What a nanobody needs to hold a valley of valines between charged loops

How does a small protein grip a surface that is greasy in the middle and charged at the edges? The target, an archaeal PRC-barrel domain-containing protein, poses that problem. Its strands offer valines, a leucine and a proline, which favor water-excluding side chains. Around them lie loops and helices bearing aspartate, lysine and arginine, which call for polar or charged partners. The binder is a nanobody, gripping with three loops, CDR1 to CDR3. Every structure and every change in binding described here is a computer prediction; none has been checked by experiment.

Target: MAKIAASRIRDRMVVTSQGHEVGLLFDLVADEKTGKLVALVIEPTTEEMRELLLTDREGLVLVPFTALRAIRDFIVVDAKRVPRKVKKVGMFARKERPAG
Starting nanobody: QVQLVESGGGLVQPGGRLRLSCAASGFTFSRAIMQWYRQSPGTERELVAAIQPGGGSTDYGDSVKGRFTISRDNAKTTVYLEMNSLKPEDTATYYCSAVNVRGQYWGRGTQVTVSS

Folding the sequences together gives this model.
């Protein structure tokens, strides 16, 4: 009998097509009526990704299922469909700065 | 307490245009994927368009690419569907949907009928 466990899919590393780490697969969202997957829920694993990616209040990143390119040892997604925070120079967005 | 309220549906001639709106409340709109689905009698609900929380990436069903445009206004917590070059096969109930880390939520739908 084929073995497909949700726990084996959870925590699988998610990368872009260019090999950049996004984070770990935390959960999936499915359409209740059809059972089709609609989104991946990803937990960023580095502070750099948490600062770059658009996250919810719990630090999770929501990626549409249509961004999925492959599932093997890694889950591969289209980098252009991973939501990022808007970087604005000269607006109110900012980090600071100065250290020393 | 999630509410999604669609509007802008109606009767239109083939080749015409409509703009649907979906006013959202009860969740953090700017962090959700917003979607439009449609369903005709006797068929399964199908994805028409989707837009990322940041607004930078969109997806469309093959039958509507080039004719429909999804957009969002996070300040107004509203998602839109601009529908151009409408065809009789676009006749359906159109549903607004929101996806966040807790699940997928649905509006009541608005009817679009394309008929001469």
């Amino acid at each position: 009998m084929a073995k497909i466990a949700a726990s084996r899919i959870r925590d699988r590393m998610v990368v872009t097509s260019q090999g950049h780490e996004v984070g770990l697969l935390f959960d999936l969202v499915a359409d209740e009526k059809t059972g089709k997957l609609v989104a991946l829920v990803i937990e960023p694993t580095t502070e750099e990704m948490r600062e770059l990616l658009l996250t919810d209040r719990e630090g999770l990143v929501l990626v549409p299922f249509t961004a999925l390119r492959a599932i093997r040892d890694f889950i591969v997604v289209d980098a252009k469909r991973v939501p990022r925070k808007v970087k604005k120079v000269g607006m109110f967005a900012r980090k600071e700065r100065p250290a020393g | 307490q999630v509410q999604l309220v669609e509007s802008g549906g109606g009767l239109v001639q083939p080749g015409g245009r409509l703009r649907l709106s979906c006013a959202a409340s009860g969740f953090t709109f700017s962090r959700a994927i917003m979607q439009w689905y449609r369903q005709s009698p006797g068929t399964e609900r199908e994805l028409v368009a989707a837009i990322q929380p940041g607004g930078g990436s969109t997806d469309y069903g093959d039958s509507v690419k080039g004719r429909f445009t999804i957009s969002r206004d996070n300040a107004k917590t509203t998602v839109y569907l601009e529908m151009n070059s409408l065809k009789p096969e676009d006749t359906a109930t159109y549903y607004c949907s929101a996806v966040n880390v807790r699940g997928q939520y649905w509006g009541r739908g608005t009817q679009v009928t394309v008929s001469s």

Numbering simply counts along each chain. In the starting model, binder Ile33 sits on target Leu62 and Pro64, while Val99 and Val101 cover the valines and nearby leucines. At the edges, Arg45 pairs with target Asp31 but lies close to like-charged Lys33, and Asp59 pairs with target Arg81. Each design below is compared with the best design so far, which at first is this one.

1. True or false: compared with the best design so far, substituting arginine 31 to phenylalanine in CDR1 and glycine 103 to leucine in CDR3 changes binding to the target very little?
Prediction: False; binding deteriorates. Arg31 lies against target Leu54 and Asp56 and hydrogen-bonds to the backbone of Thr55, while Gly103 only grazes Val29. With both substitutions, the model finds no placement it trusts. Added bulk at the glycine may be one cost, but the pair cannot be separated here. The starting design remains the best design so far.

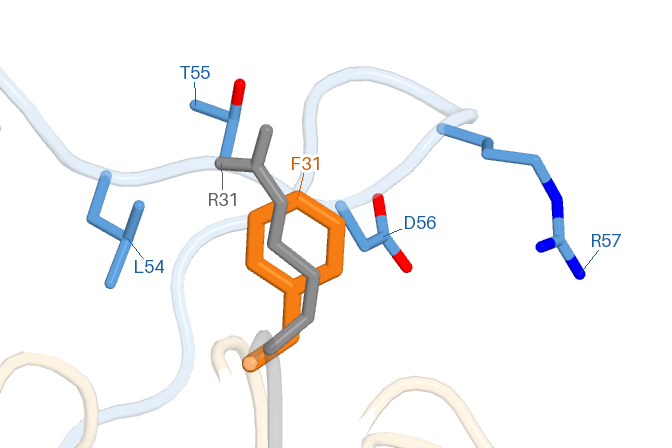
Arginine 31 to phenylalanine, with the old side chain gray, the new one orange and target residues Leu54, Thr55, Asp56 and Arg57 blue. These views use one predicted model apiece and draw its polar contacts as dashes; the text follows the consensus of the predictions, so the two can differ.

2. How do two CDR2 substitutions, proline 53 to glutamate and glycine 54 to methionine, alter the way the binder recognises the target?
Prediction: Recognition improves. Glu53 keeps Pro53's contacts with target Leu54 and Pro83. Binder Gly54 scarcely meets target Leu54, whereas Met54 rests firmly against it. Neighboring Gln52 gains a hydrogen bond to the Arg81 side chain but loses its contact with Pro83. A larger greasy side chain beside a leucine plausibly helps, though the two substitutions share the credit. Both are carried forward.

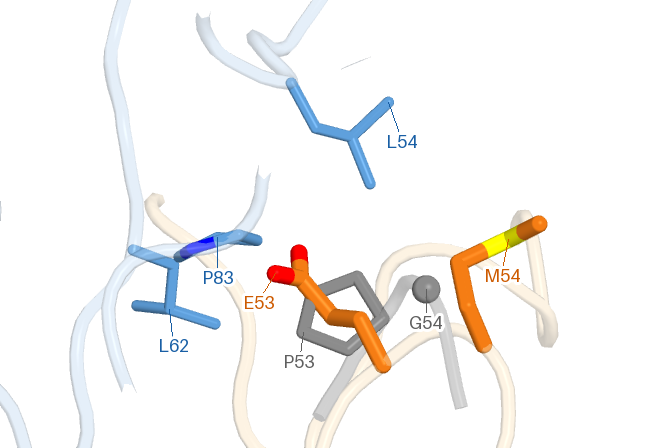
Proline 53 to glutamate and glycine 54 to methionine, near target Leu54, Leu62 and Pro83.

3. Is the binder a worse one after the substitution of arginine 31 to leucine, in CDR1, than the best design so far?
Prediction: No, it binds better. Arg31 hydrogen-bonds to the backbone of target Thr55. Leu31 gives up that bond and settles against target Leu54 and Asp56. The likely gain is a greasy side chain meeting greasy Leu54, apparently worth more than the lost hydrogen bond. Leu31 joins Glu53 and Met54 in the best design so far.

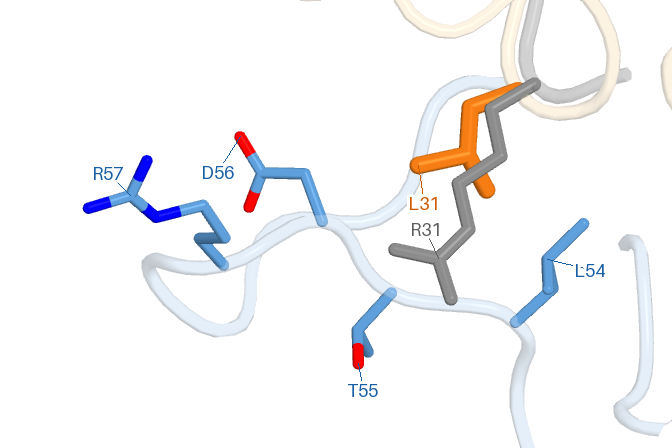
Arginine 31 to leucine, near target Leu54, Thr55, Asp56 and Arg57.

4. After glutamate 53 to phenylalanine in CDR2 and valine 99 to methionine in CDR3, how well does this binder bind?
Prediction: Probably much less well than before. Glu53 touches target Leu54, Leu62 and Pro83; Val99 fills a place among Val29, Val38 and Leu62. With Phe53 and Met99 the model cannot settle the complex convincingly. Both newcomers are larger than what they replace, so crowding is a fair guess, but neither can be blamed alone. The best design so far is kept.

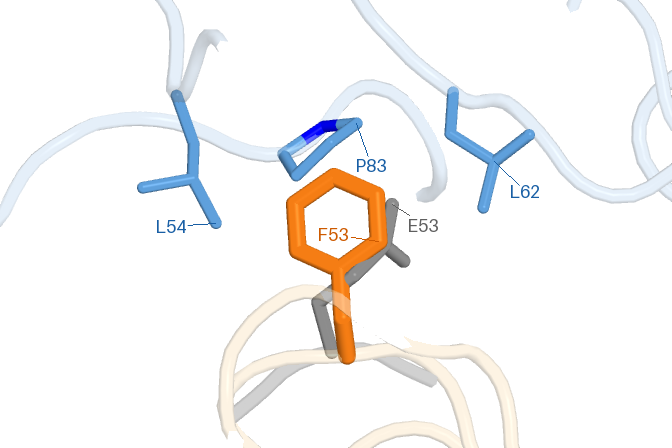
Glutamate 53 to phenylalanine, laid onto the earlier design's pose, near target Leu54, Leu62 and Pro83.

5. True or false: substituting glycine 103 to asparagine, in CDR3, changes binding very little compared with the best design so far?
Prediction: False; binding deteriorates greatly. Gly103 makes only glancing contact with target Val29, yet with Asn103 no reliable arrangement emerges. This substitution stands alone, so the loss belongs to it. Glycine has no side chain, and the likeliest reading is that the loop has little room for one here. Gly103 stays.

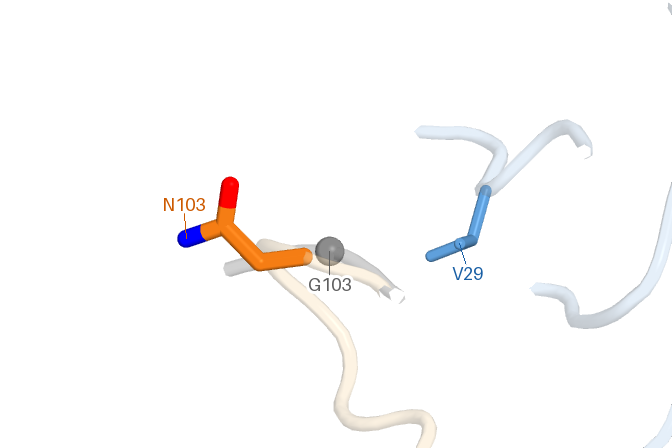
Glycine 103 to asparagine, laid onto the earlier design's pose, near target Val29.

6. How do serine 30 to isoleucine, in CDR1, and aspartate 59 to asparagine, in CDR2, alter recognition of the target?
Prediction: Recognition worsens greatly. Ser30 has only a passing contact with target Leu54. Asp59 does more: it touches and hydrogen-bonds to target Thr66 and forms a salt bridge with Arg81. Once both are substituted, the predicted complex is no longer dependable. Asparagine lacks the charge for the salt bridge, but whether that or the greasy Ile30 does the harm is not shown. Neither is carried forward.

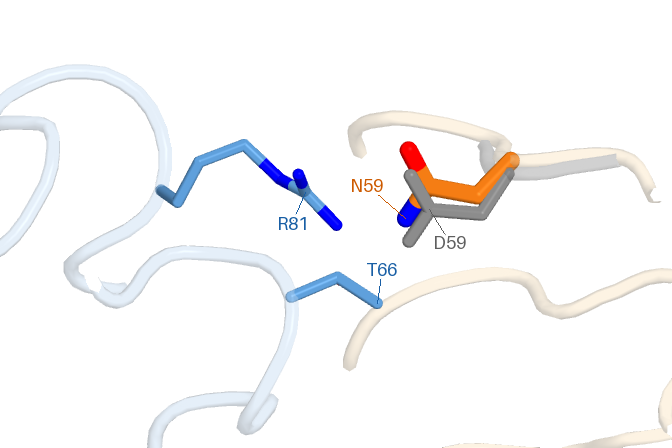
Aspartate 59 to asparagine, laid onto the earlier design's pose, near target Thr66 and Arg81.

7. Is this a worse binder after glutamate 53 to arginine, in CDR2, than the best design so far?
Prediction: Yes, it binds much worse. Glu53 lies along target Leu54, Leu62 and Pro83, and with Arg53 that placement is not reproduced with any confidence. Arginine is longer and positively charged, perhaps a poor match for two leucines and a proline, though the contacts do not settle the cause. Glu53 stays.

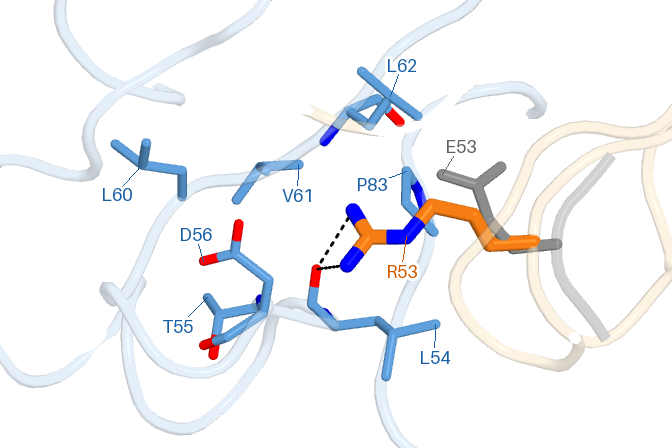
Glutamate 53 to arginine, near target Leu54, Thr55, Asp56, Leu60, Val61, Leu62 and Pro83.

8. After leucine 31 to glutamine and isoleucine 33 to threonine, both in CDR1, how well does this binder bind?
Prediction: Probably much less well than before. Leu31 rests on target Leu54 and Asp56, and Ile33 on Leu62 and Pro64. Gln31 and Thr33 leave the model without a firm answer about how the chains meet. Both substitutions put polar groups where greasy ones had covered greasy target residues, a plausible reason for the loss, though its shares cannot be divided. Leu31 and Ile33 remain.

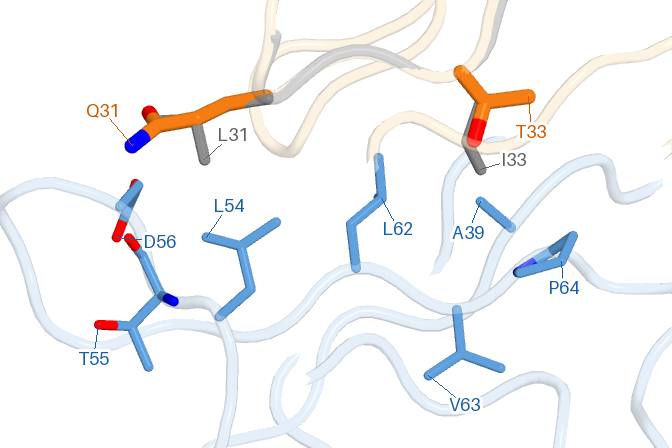
Leucine 31 to glutamine and isoleucine 33 to threonine, laid onto the earlier design's pose, near target Ala39, Leu54, Thr55, Asp56, Leu62, Val63 and Pro64.

9. True or false: compared with the best design so far, isoleucine 33 to aspartate and glutamine 35 to tryptophan, both in CDR1, change binding very little?
Prediction: False; binding deteriorates greatly. The binder is now modelled in a different pose. Ile33 had covered target Leu62 and Pro64; Asp33 instead forms a salt bridge with target Lys87. Gln35 had no steady contact, and Trp35 merely brushes Arg94. A charged aspartate is a likely misfit on the old greasy patch, but the tryptophan may contribute too. The best design so far is unchanged.

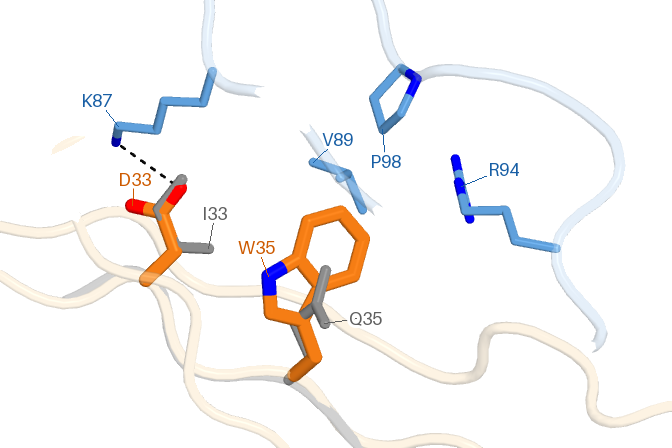
Isoleucine 33 to aspartate and glutamine 35 to tryptophan, with the old binder laid onto the new pose, near target Lys87, Val89, Arg94 and Pro98.

10. How does glutamine 104 to isoleucine, in CDR3, alter the way the binder recognises the target?
Prediction: Recognition is about unchanged. Gln104 makes light contact with target Val29, Ala30, Asp31 and Val38; Ile104 presses more firmly on the two valines. Greasy against greasy sounds like a gain, yet none is predicted, and the contacts do not explain why. Gln104 is retained.

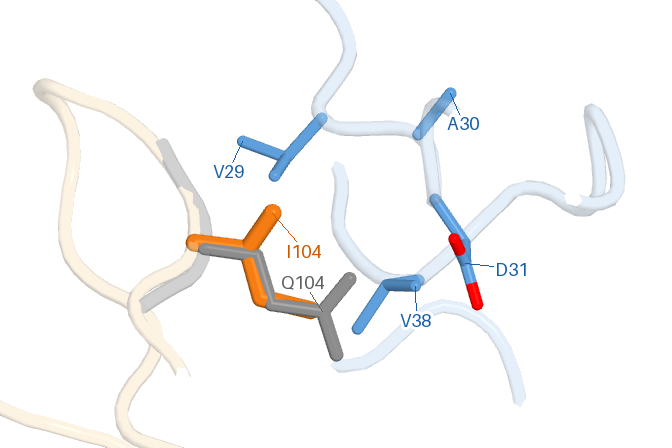
Glutamine 104 to isoleucine, near target Val29, Ala30, Asp31 and Val38.

11. Is the binder worse after glutamine 52 to aspartate, in CDR2, and valine 99 to isoleucine, in CDR3, than the best design so far?
Prediction: Yes, it binds worse. Gln52 touches target Pro64 and hydrogen-bonds to both the backbone and side chain of Arg81; Asp52 holds none of this. Ile99 keeps Val99's contacts with Val29, Val38 and Leu62. Elsewhere, Glu53 loses Leu62, Val101 loses Leu60, and binder Arg102 loses a salt bridge with target Glu58. Aspartate's shorter side chain may not reach, but the pair was tested together. Neither substitution is kept.

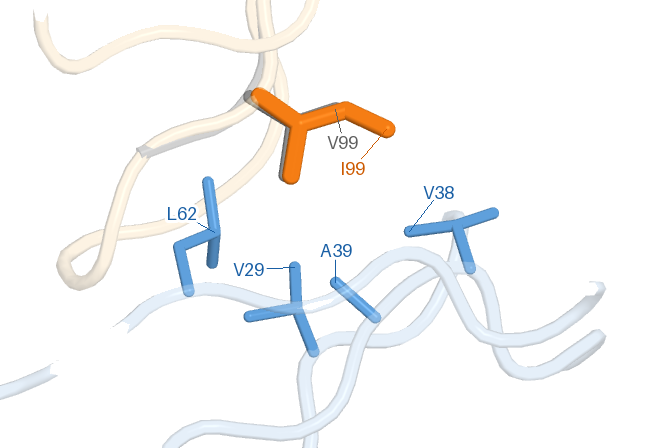
Valine 99 to isoleucine, near target Val29, Val38, Ala39 and Leu62.

12. After aspartate 59 to asparagine alone, in CDR2, how well does this binder bind?
Prediction: Probably about as well as before. Asp59's hydrogen bond to target Thr66 and salt bridge with Arg81 shrink to light touches from Asn59, and binder Arg102 loses its salt bridge with target Glu58. Those losses look costly, yet little changes overall; asparagine is still polar, which may suffice. So this substitution alone does not account for the large loss when Ile30 came with it. Asp59 is retained.

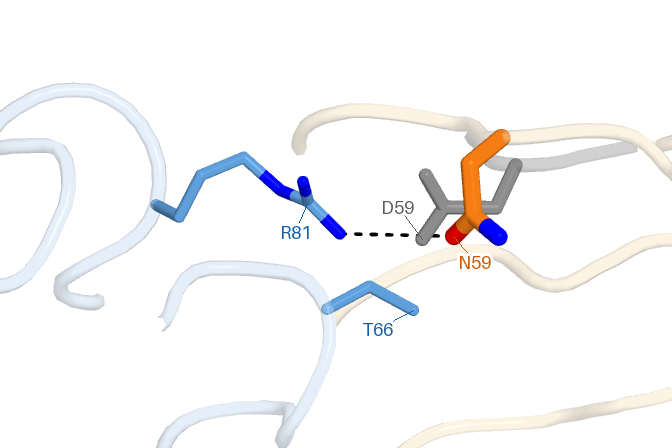
Aspartate 59 to asparagine, near target Thr66 and Arg81.

13. True or false: glutamate 53 to glutamine, in CDR2, changes binding very little compared with the best design so far?
Prediction: False; binding improves. Gln53 keeps the contacts with target Leu54 and Pro83, and its side chain now hydrogen-bonds to the backbone of Leu62, which Glu53 had only lain against. Glutamine is about the same size but uncharged, which probably suits these greasy neighbors better while still allowing a hydrogen bond. Gln53 replaces Glu53 in the best design so far, beside Leu31 and Met54.

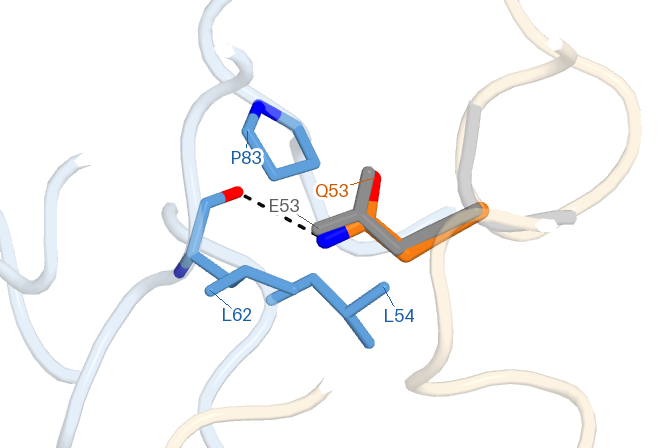
Glutamate 53 to glutamine, near target Leu54, Leu62 and Pro83.

14. How does serine 57 to proline, in CDR2, alter recognition of the target?
Prediction: Recognition is about unchanged. Ser57 lies against target Arg81, and so does Pro57. Gln104 also picks up a firmer contact with target Val38, without a predicted benefit. Since the main contact survives, a similar result is unsurprising. Ser57 stays.

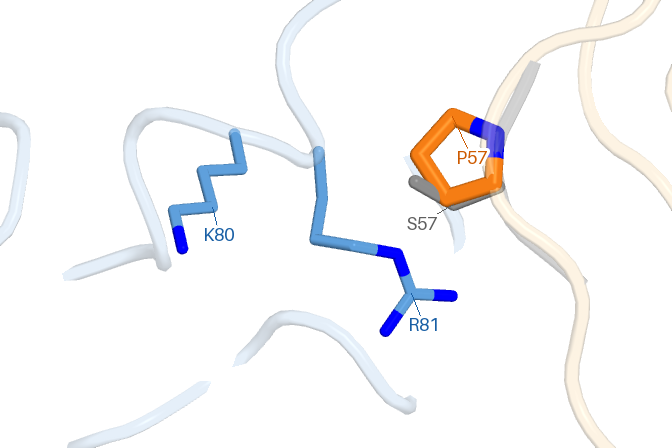
Serine 57 to proline, near target Lys80 and Arg81.

15. Is this a worse binder after aspartate 59 to isoleucine, in CDR2, than the best design so far?
Prediction: Yes, it binds much worse. Asp59 hydrogen-bonds to target Thr66 and pairs with Arg81; Ile59 still lies against Arg81 but loses Thr66 and the salt bridge. Asparagine was tolerated here, so the charge itself seems dispensable. What isoleucine lacks is any polar group, the likelier reason for the loss. Asp59 remains.

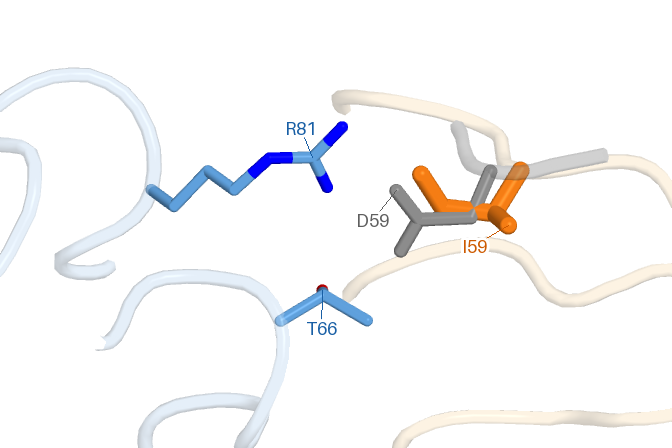
Aspartate 59 to isoleucine, near target Thr66 and Arg81.

16. After glutamine 53 to leucine, in CDR2, how well does this binder bind?
Prediction: Probably much less well than before. Gln53 touches target Leu54 and Pro83 and hydrogen-bonds to the backbone of Leu62. With Leu53, the model offers no binding arrangement worth trusting. A leucine side chain cannot make that hydrogen bond, which may matter even among greasy neighbors. Gln53 stays.

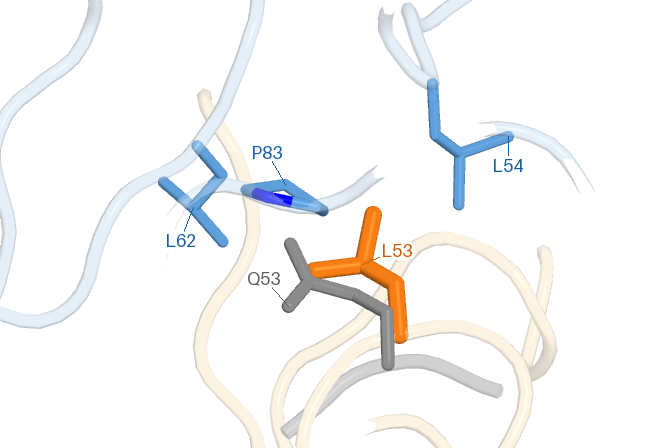
Glutamine 53 to leucine, near target Leu54, Leu62 and Pro83.

The best design overall is therefore the one carrying Leu31, Gln53 and Met54, predicted to bind far better than the starting nanobody, with a confidently modelled interface.

Final nanobody: QVQLVESGGGLVQPGGRLRLSCAASGFTFSLAIMQWYRQSPGTERELVAAIQQMGGSTDYGDSVKGRFTISRDNAKTTVYLEMNSLKPEDTATYYCSAVNVRGQYWGRGTQVTVSS

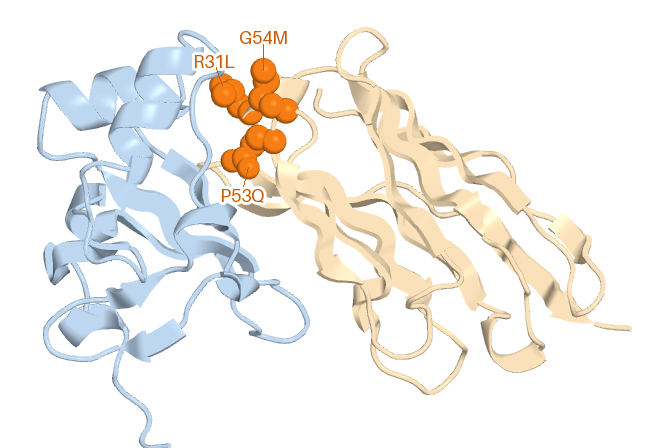
The whole final complex, target pale blue and binder pale orange, with the side chains that differ from the start as orange spheres.

What, then, does this target want from a binder? The predictions favor greasy side chains over its greasy center: Ile33 on Leu62 and Pro64, Val99 among Val29, Val38 and Leu62, and Val101 near Val41 and Leu60. Polar replacements at 33 fared badly, though always alongside another substitution, and Val101 was never varied. At 31, leucine is favored over arginine.

The rim asks for more care. At 53, the predictions favor an uncharged polar side chain, glutamine, over glutamate, and speak against arginine and leucine. Position 59 needs a polar group, aspartate or asparagine, facing Thr66 and Arg81. Gln52 appears valuable for its hydrogen bonds to Arg81, though its replacement was tested only in a pair. Arg45 pairs with Asp31 in the model but was never varied. Met54 arrived with a helpful pair, so its own worth is open.

Positions 57 and 104 tolerate the single changes tried. Gly103 is best left alone: asparagine there is predicted to be very costly, although the glycine itself hardly touches the target. The broader lesson is to match grease with grease at the center, keep polar groups at the rim, and remember that a residue with few contacts can still matter.